# Side-chain edits in a minibinder against a PucR helix-turn-helix domain

The target was a PucR C-terminal helix-turn-helix domain-containing protein from Fusobacterium.

Target sequence: MDLELLFLNLKKNAIENFKNKVLENISEKDFEEFSNILSVYEEENGSVIHAAEKLFMHKNTLQYKLNKIKRLSGYDPRNLKDFTILSLAFKLKNLE

Starting binder sequence: MSIEEAMRIIRAFVRQLLNLVQKLIKTDDEEEAEIYIEAIEALINEIEVMEDDMEDEEEEEED

Backbone model:
């Protein structure tokens, strides 16, 4: 493997490591639920009230689940940078 | 800017980031990879600038 291909593979591995770090403590069952929550939260432009209505749950229940995502992933969905990290990782996993 | 407006912008950035990351994963061309990485870095920087601006506004709410 030449040096240029080694550099390219290292960068691709960094993307995989990023995805895995975000998801490593999230079970497959939780992943499906969290993916739906994050998707609706995004669709409703960060409105907990509107996202909770669309998910058929009380806003306090949705806040609890967003806190659970934060605890398991280390990233708070309500923070813009953290949401970008979460959304990217979850979408990459869903495309596998 | 409101959180709602920021999330609309973030939604567009996430779509662009996902597309660029997918292209980066698939390419074997170092020059293409550099282009994709530079675009990714630029988008991440814009998100960080947006977040910093909003944090200044939120900091006043705690006082």

All structures and binding outcomes were computed with a model rather than measured.

## The binding face of helix 1

The first mutant carried V14I, in binder helix 1, where the valine lay against target T84, S87 and K91. Introduced into the binder, V14I left the predicted affinity essentially unchanged, and the starting design remained the current lead. The isoleucine kept these partners and reached target F83, while binder I10 lost F83 and binder R8 lost target N45. The site apparently had room for an extra carbon but gained nothing from it.

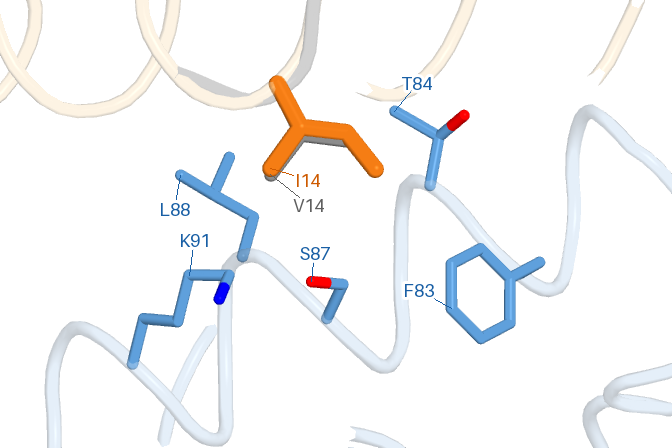
V14I with target F83, T84, S87, L88 and K91; in all close-ups the old side chain is gray, the new one orange and the target's residues blue. In every panel, a dashed line is a polar contact in that particular model; a bond that most other predictions lack is treated as absent in the text.

M7F replaced a helix 1 methionine nestled among target Y41, N45, G46, L80 and F83. Per the model, M7F probably lowered affinity, and it was not kept. The phenylalanine exchanged Y41 for target E42, and the salt bridge from binder E48 to target K81 disappeared, as did the contact of binder I25 with target I15. A rigid ring may have fitted this site less well than a flexible chain.

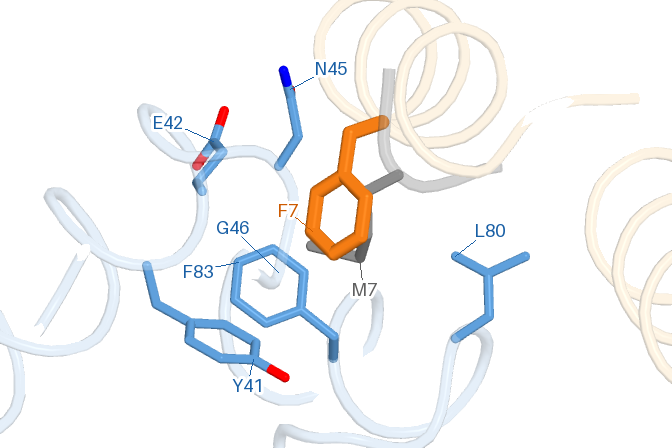
M7F with target Y41, E42, N45, G46, L80 and F83.

V21R changed a valine farther along helix 1 that touched target I15 and L92. Versus the current lead, V21R was predicted to bind far worse, and it was discarded. The model could not place this mutant reliably, so its contacts were unknown. A long, charged side chain was presumably hard to accommodate between aliphatic residues.

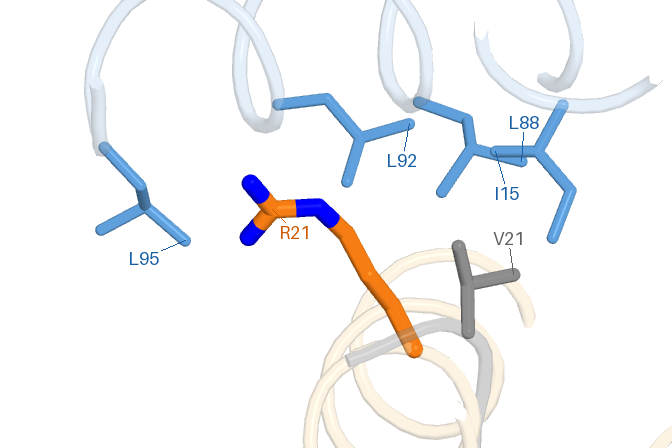
V21R, laid onto the earlier design's pose, with target I15, L88, L92 and L95.

I3Y altered the beginning of helix 1, where the isoleucine only grazed target N45. I3Y was a predicted gain for binding, and this mutant became the current lead. The tyrosine rested against target G46, R78 and L80 and formed hydrogen bonds with target Y41 and the backbone of R78. An aromatic ring tipped with a hydroxyl probably suited this partly polar site, covering surface that the shorter isoleucine had left unused.

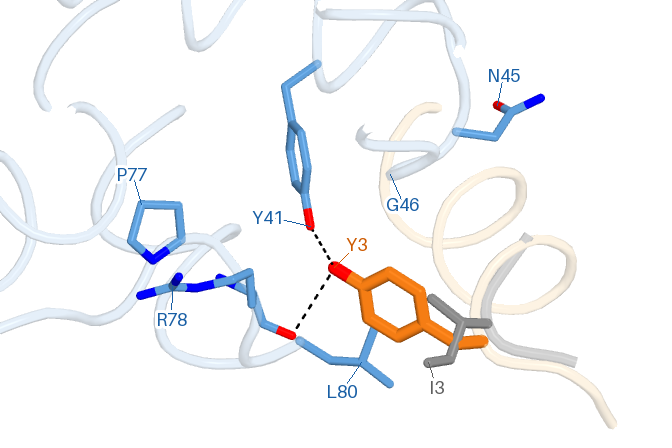
I3Y with target Y41, N45, G46, P77, R78 and L80.

Q22N, made with Y3 now in place, shortened a helix 1 glutamine that leaned on target L95. Introduced into the binder, Q22N compromised the predicted affinity, and Q22 was retained. The asparagine scarcely reached L95, and a salt bridge between binder E34 and target K11 was also lost. The missing methylene probably mattered, as might asparagine's poorer fit in helices.

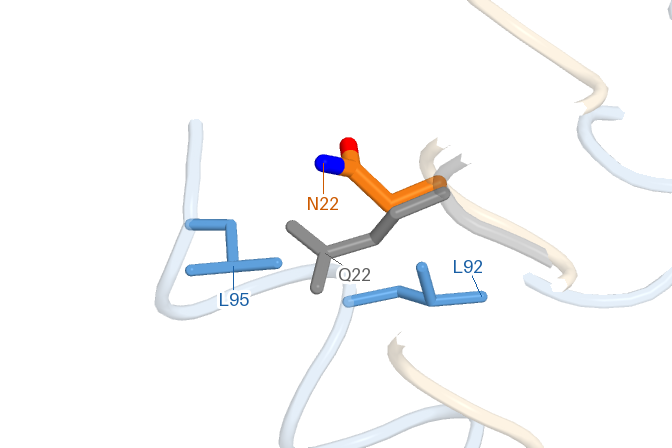
Q22N with target L92 and L95.

M7F was then tested in the presence of Y3, with the methionine still contacting target Y41, N45, G46, L80 and F83. Per the model, the edit probably weakened binding, and the current lead stood. This time the ring kept all of the methionine's partners and added target E42, but binder A6 lost target L80. Touching more residues evidently did not ensure a better fit, perhaps because the ring nudged the helix away from L80.

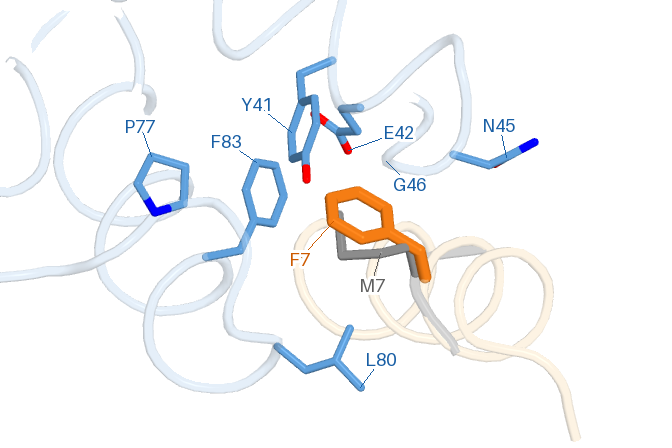
M7F with target Y41, E42, N45, G46, P77, L80 and F83.

I25K replaced an isoleucine at the end of helix 1 that touched target I15 and made a backbone hydrogen bond to target K12. Versus the current lead, I25K was predicted to bind about equally well, and it was not adopted. The lysine formed a salt bridge with target E16 and binder L24 took over the hydrogen bond to K12, but positions 21, 24 and 25 of the binder all lost I15. The new ion pair may have roughly offset the lost hydrophobic contact.

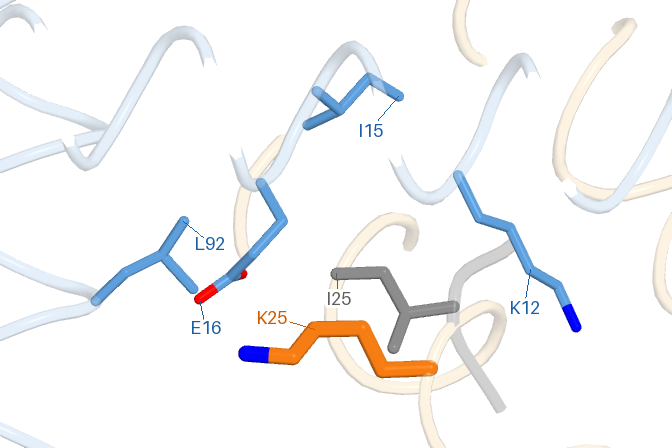
I25K with target K12, I15, E16 and L92.

## Around target L80

E51W changed a helix 2 glutamate that lay against target L80 and K81 and hydrogen-bonded to the K81 backbone. E51W was a large predicted loss for binding and was dropped. The tryptophan touched target K81 and T84 but made no such hydrogen bond. Although some contacts appeared elsewhere, binder Y3 lost its hydrogen bond to target Y41 and its packing against R78, and binder A6 lost L80. The bulky indole probably both removed a polar anchor and shifted the neighboring helix.

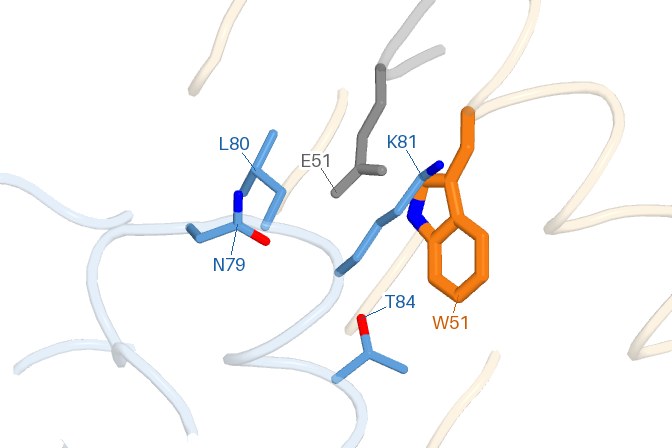
E51W with target N79, L80, K81 and T84.

I10L exchanged a helix 1 isoleucine, seated against target L80 and F83, for its isomer. Introduced into the binder, I10L severely compromised the predicted affinity, and I10 was kept. No dependable bound arrangement emerged, so contacts could not explain the result. Since the two residues are alike in size and hydrophobicity, the site may have depended on isoleucine's particular shape.

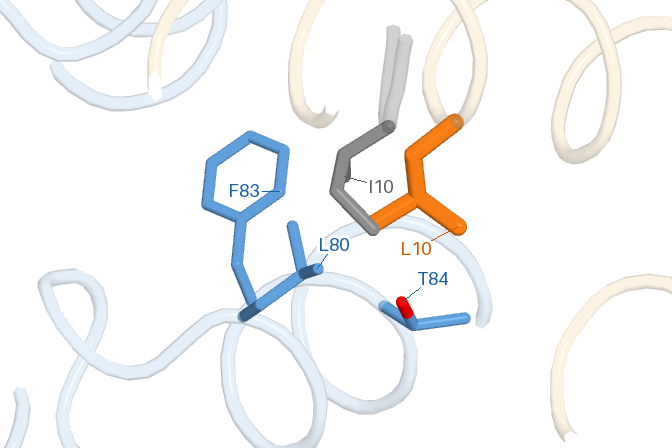
I10L with target L80, F83 and T84.

## Polar side chains of both helices

E30D shortened a helix 2 glutamate that rested against target E4. Per the model, E30D probably did not alter affinity, and the current lead was unchanged. The aspartate only brushed target E4, L5 and L8. The original contact, between like charges, seemed to contribute little.

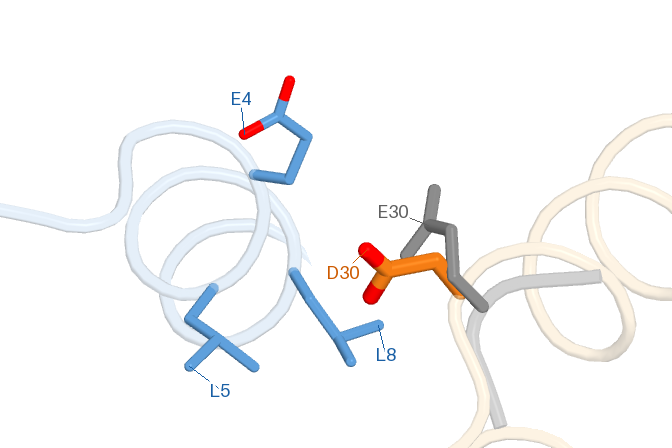
E30D with target E4, L5 and L8.

R11E reversed the charge of a helix 1 arginine that lay alongside target E42. Versus the current lead, R11E was expected to bind about as well, and it was not carried forward. The glutamate still touched E42, while binder Y3 lost contact with target L80. Tolerance of one acid beside another suggested that charge pairing mattered little here.

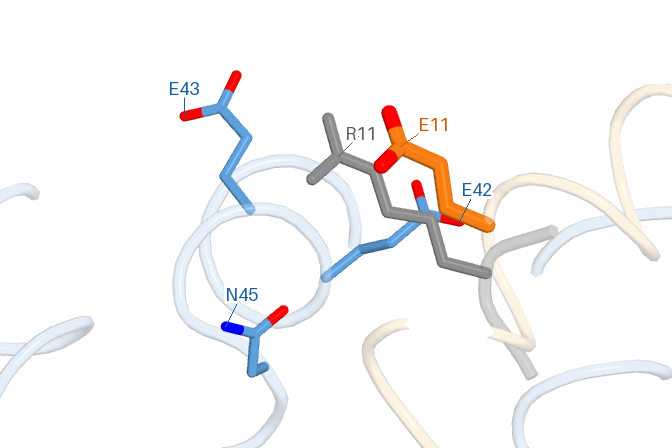
R11E with target E42, E43 and N45.

R11G removed the same side chain, the neighbor of target E42, altogether. R11G was binding-neutral in the prediction, and the arginine stayed. The glycine made only marginal contact with E42; elsewhere, binder A33 met target L8 and binder I25 lost target I15. Position 11 apparently supplied little of the binding, and even glycine's usual cost to a helix did not show.

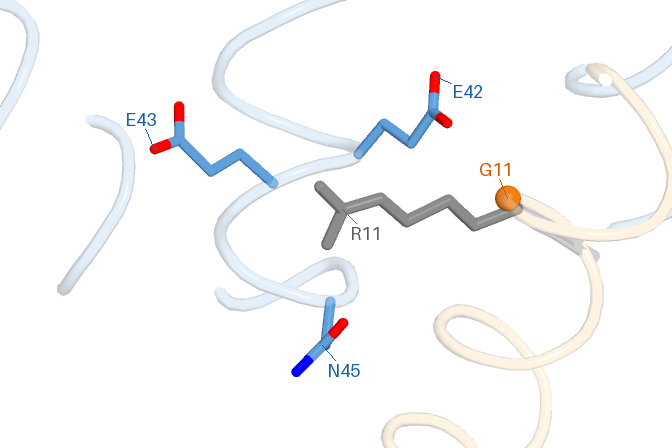
R11G with target E42, E43 and N45.

Q22V put a small hydrophobic residue in place of the glutamine next to target L95. Introduced into the binder, Q22V sharply reduced the predicted affinity and was rejected. The model found no trustworthy placement, leaving no contacts to interpret. Like asparagine, valine is shorter than glutamine and less favorable in a helix, so reach and helix stability may have mattered more than hydrophobicity.

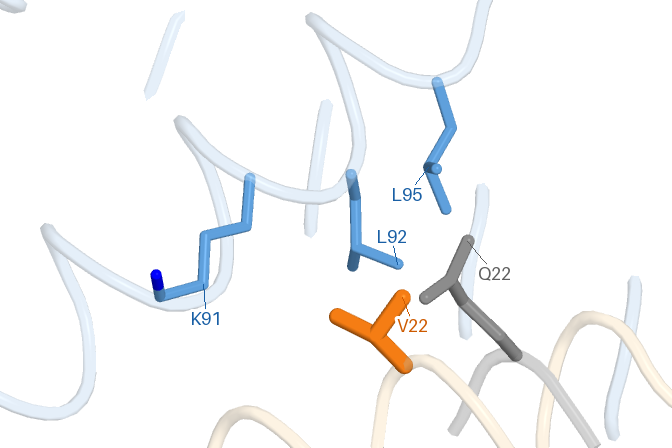
Q22V with target K91, L92 and L95.

E4M replaced a glutamate near the start of binder helix 1 that just skimmed target N45 and S47. Per the model, E4M probably left affinity as it was, and it was not taken up. The methionine settled against S47, and the salt bridge from binder E34 to target K11 was lost. A nonpolar chain presumably had little to gain on this polar loop.

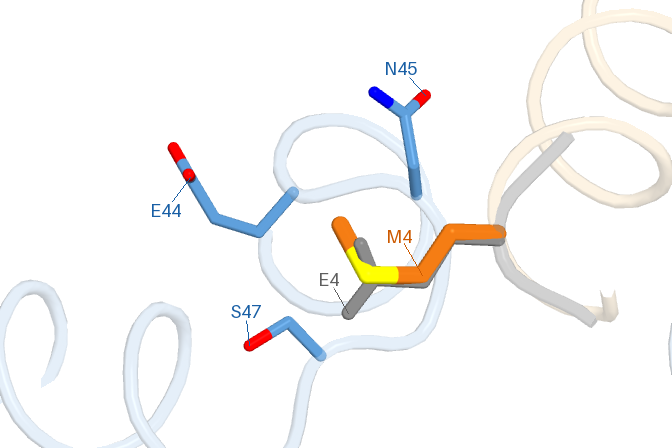
E4M with target E44, N45 and S47.

## The surface from target Y41 to L95

L18K changed a helix 1 leucine surrounded by target L88, K91, L92 and L95. Versus the current lead, L18K was predicted to bind worse, and the leucine was retained. The lysine kept K91 and L95 but lost L88 and L92; binder A33 gained target L8, and binder E34 lost its salt bridge to target K11. A charged side chain probably covered this leucine-rich patch poorly, and it may also have been repelled by K91.

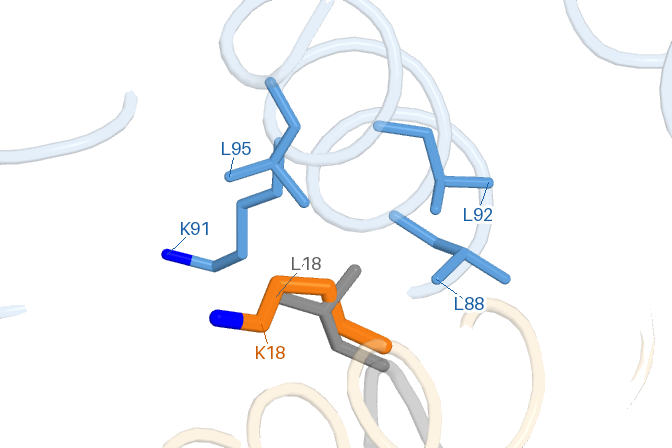
L18K with target L88, K91, L92 and L95.

I10S placed a small polar residue where the isoleucine contacted target L80 and F83. I10S was a large loss for predicted binding and was set aside. The serine hardly reached L80 and no longer touched F83, and binder V14 lost target S87 and K91. New hydrogen bonds, from binder Y3 to the target P77 backbone and from binder E51 to target N79, did not compensate. Together with I10L, this suggested that the site needed both the bulk and the branching of isoleucine.

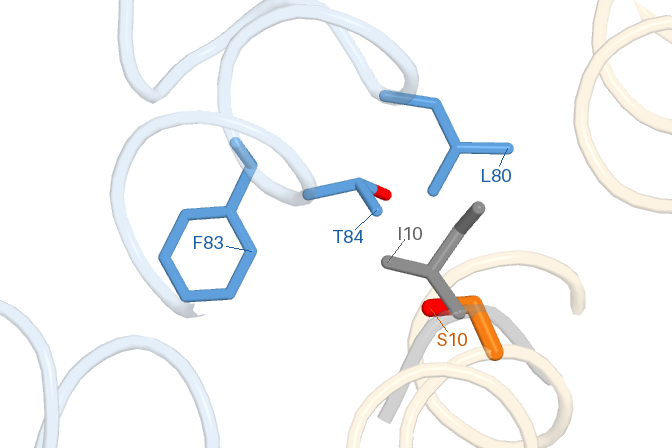
I10S with target L80, F83 and T84.

R11A trimmed the arginine beside target E42 to a methyl group. Introduced into the binder, R11A conserved the predicted affinity, and the current lead stayed in place. The alanine still touched E42, consistent with a site indifferent to length and charge. The salt bridge from binder E34 to target K11 vanished here too, so its loss alone was unlikely to explain the results for Q22N or L18K.

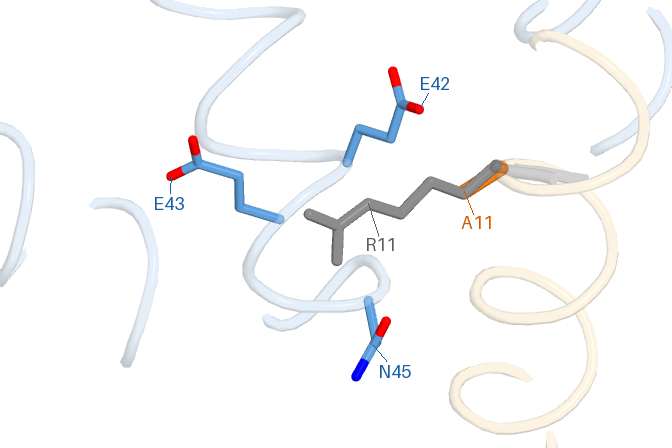
R11A with target E42, E43 and N45.

E51Q neutralized the helix 2 glutamate that touched target L80 and K81 and hydrogen-bonded to the K81 backbone. Per the model, E51Q probably boosted affinity, and this mutant, which also carried Y3, became the current lead. The glutamine formed hydrogen bonds with the backbone of both L80 and K81, although binder M54 lost contact with L80. Unlike tryptophan, it preserved the glutamate's size, and a neutral amide may have been easier than a carboxylate to bury against the target's main chain.

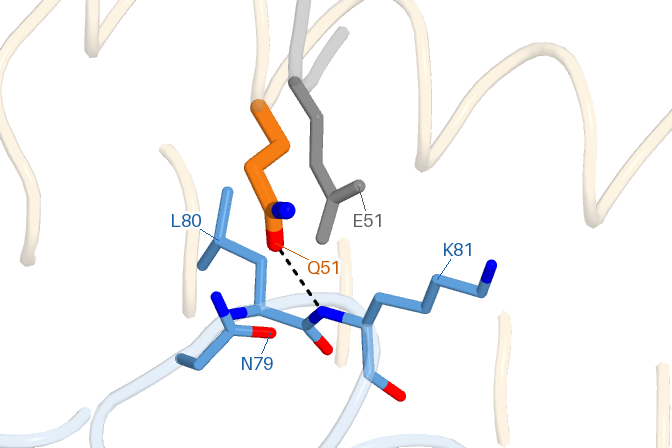
E51Q with target N79, L80 and K81.

M7F was tested with both Y3 and Q51 present, the methionine again lying among target Y41, N45, G46, L80 and F83. Versus the current lead, M7F was predicted to bind worse, and M7 was kept. The phenylalanine added target E42 and binder R11 gained a hydrogen bond to target N45, but binder A6 lost L80 and binder I10 lost F83. As in the earlier backgrounds, the ring seemed to be accommodated at the expense of other contacts.

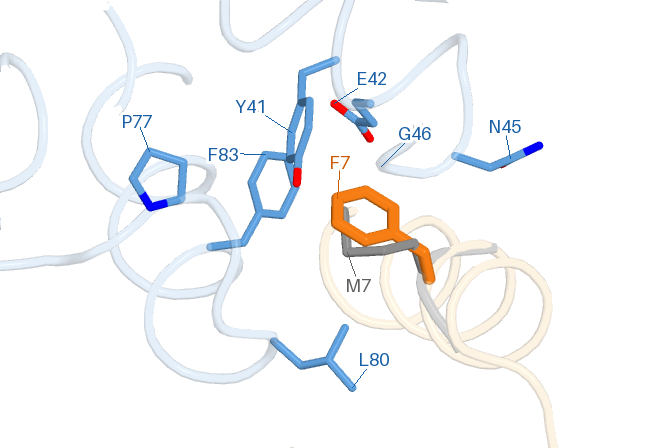
M7F with target Y41, E42, N45, G46, P77, L80 and F83.

## The resulting interface

The best design overall was I3Y/E51Q. It was predicted to bind far better than the starting design, and its interface was modelled with confidence.

Final binder sequence: MSYEEAMRIIRAFVRQLLNLVQKLIKTDDEEEAEIYIEAIEALINEIEVMQDDMEDEEEEEED

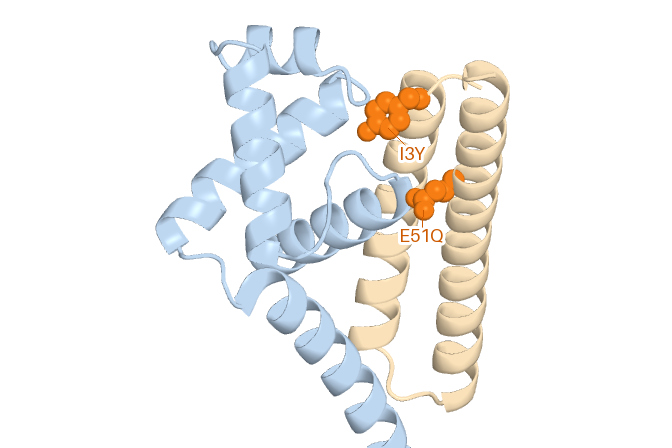
The whole final complex, with the target pale blue, the binder pale orange and the side chains that differ from the start shown as orange spheres.

The predictions favored a binder whose first helix laid well-fitted hydrophobic side chains along the target. Near target L80 and F83, that meant a flexible methionine at binder position 7 and isoleucine at 10. Valine or isoleucine served at 14, while leucine at 18 and valine at 21 covered the patch formed by target I15, L88, L92 and L95. Glutamine at 22 reached L95 and fared better than either shorter replacement.

The predicted gains came from side chains that could hydrogen-bond around target residues 78 to 81: tyrosine at binder position 3, linking target Y41 to the R78 backbone, and glutamine at 51, meeting the backbone of L80 and K81. Binder positions 4, 11, 25 and 30 accepted the substitutions tried without predicted benefit. The predictions argued against phenylalanine at 7, tryptophan at 51, positive charge at 18 or 21, shortening at 22, and either reshaping or shrinking the isoleucine at 10.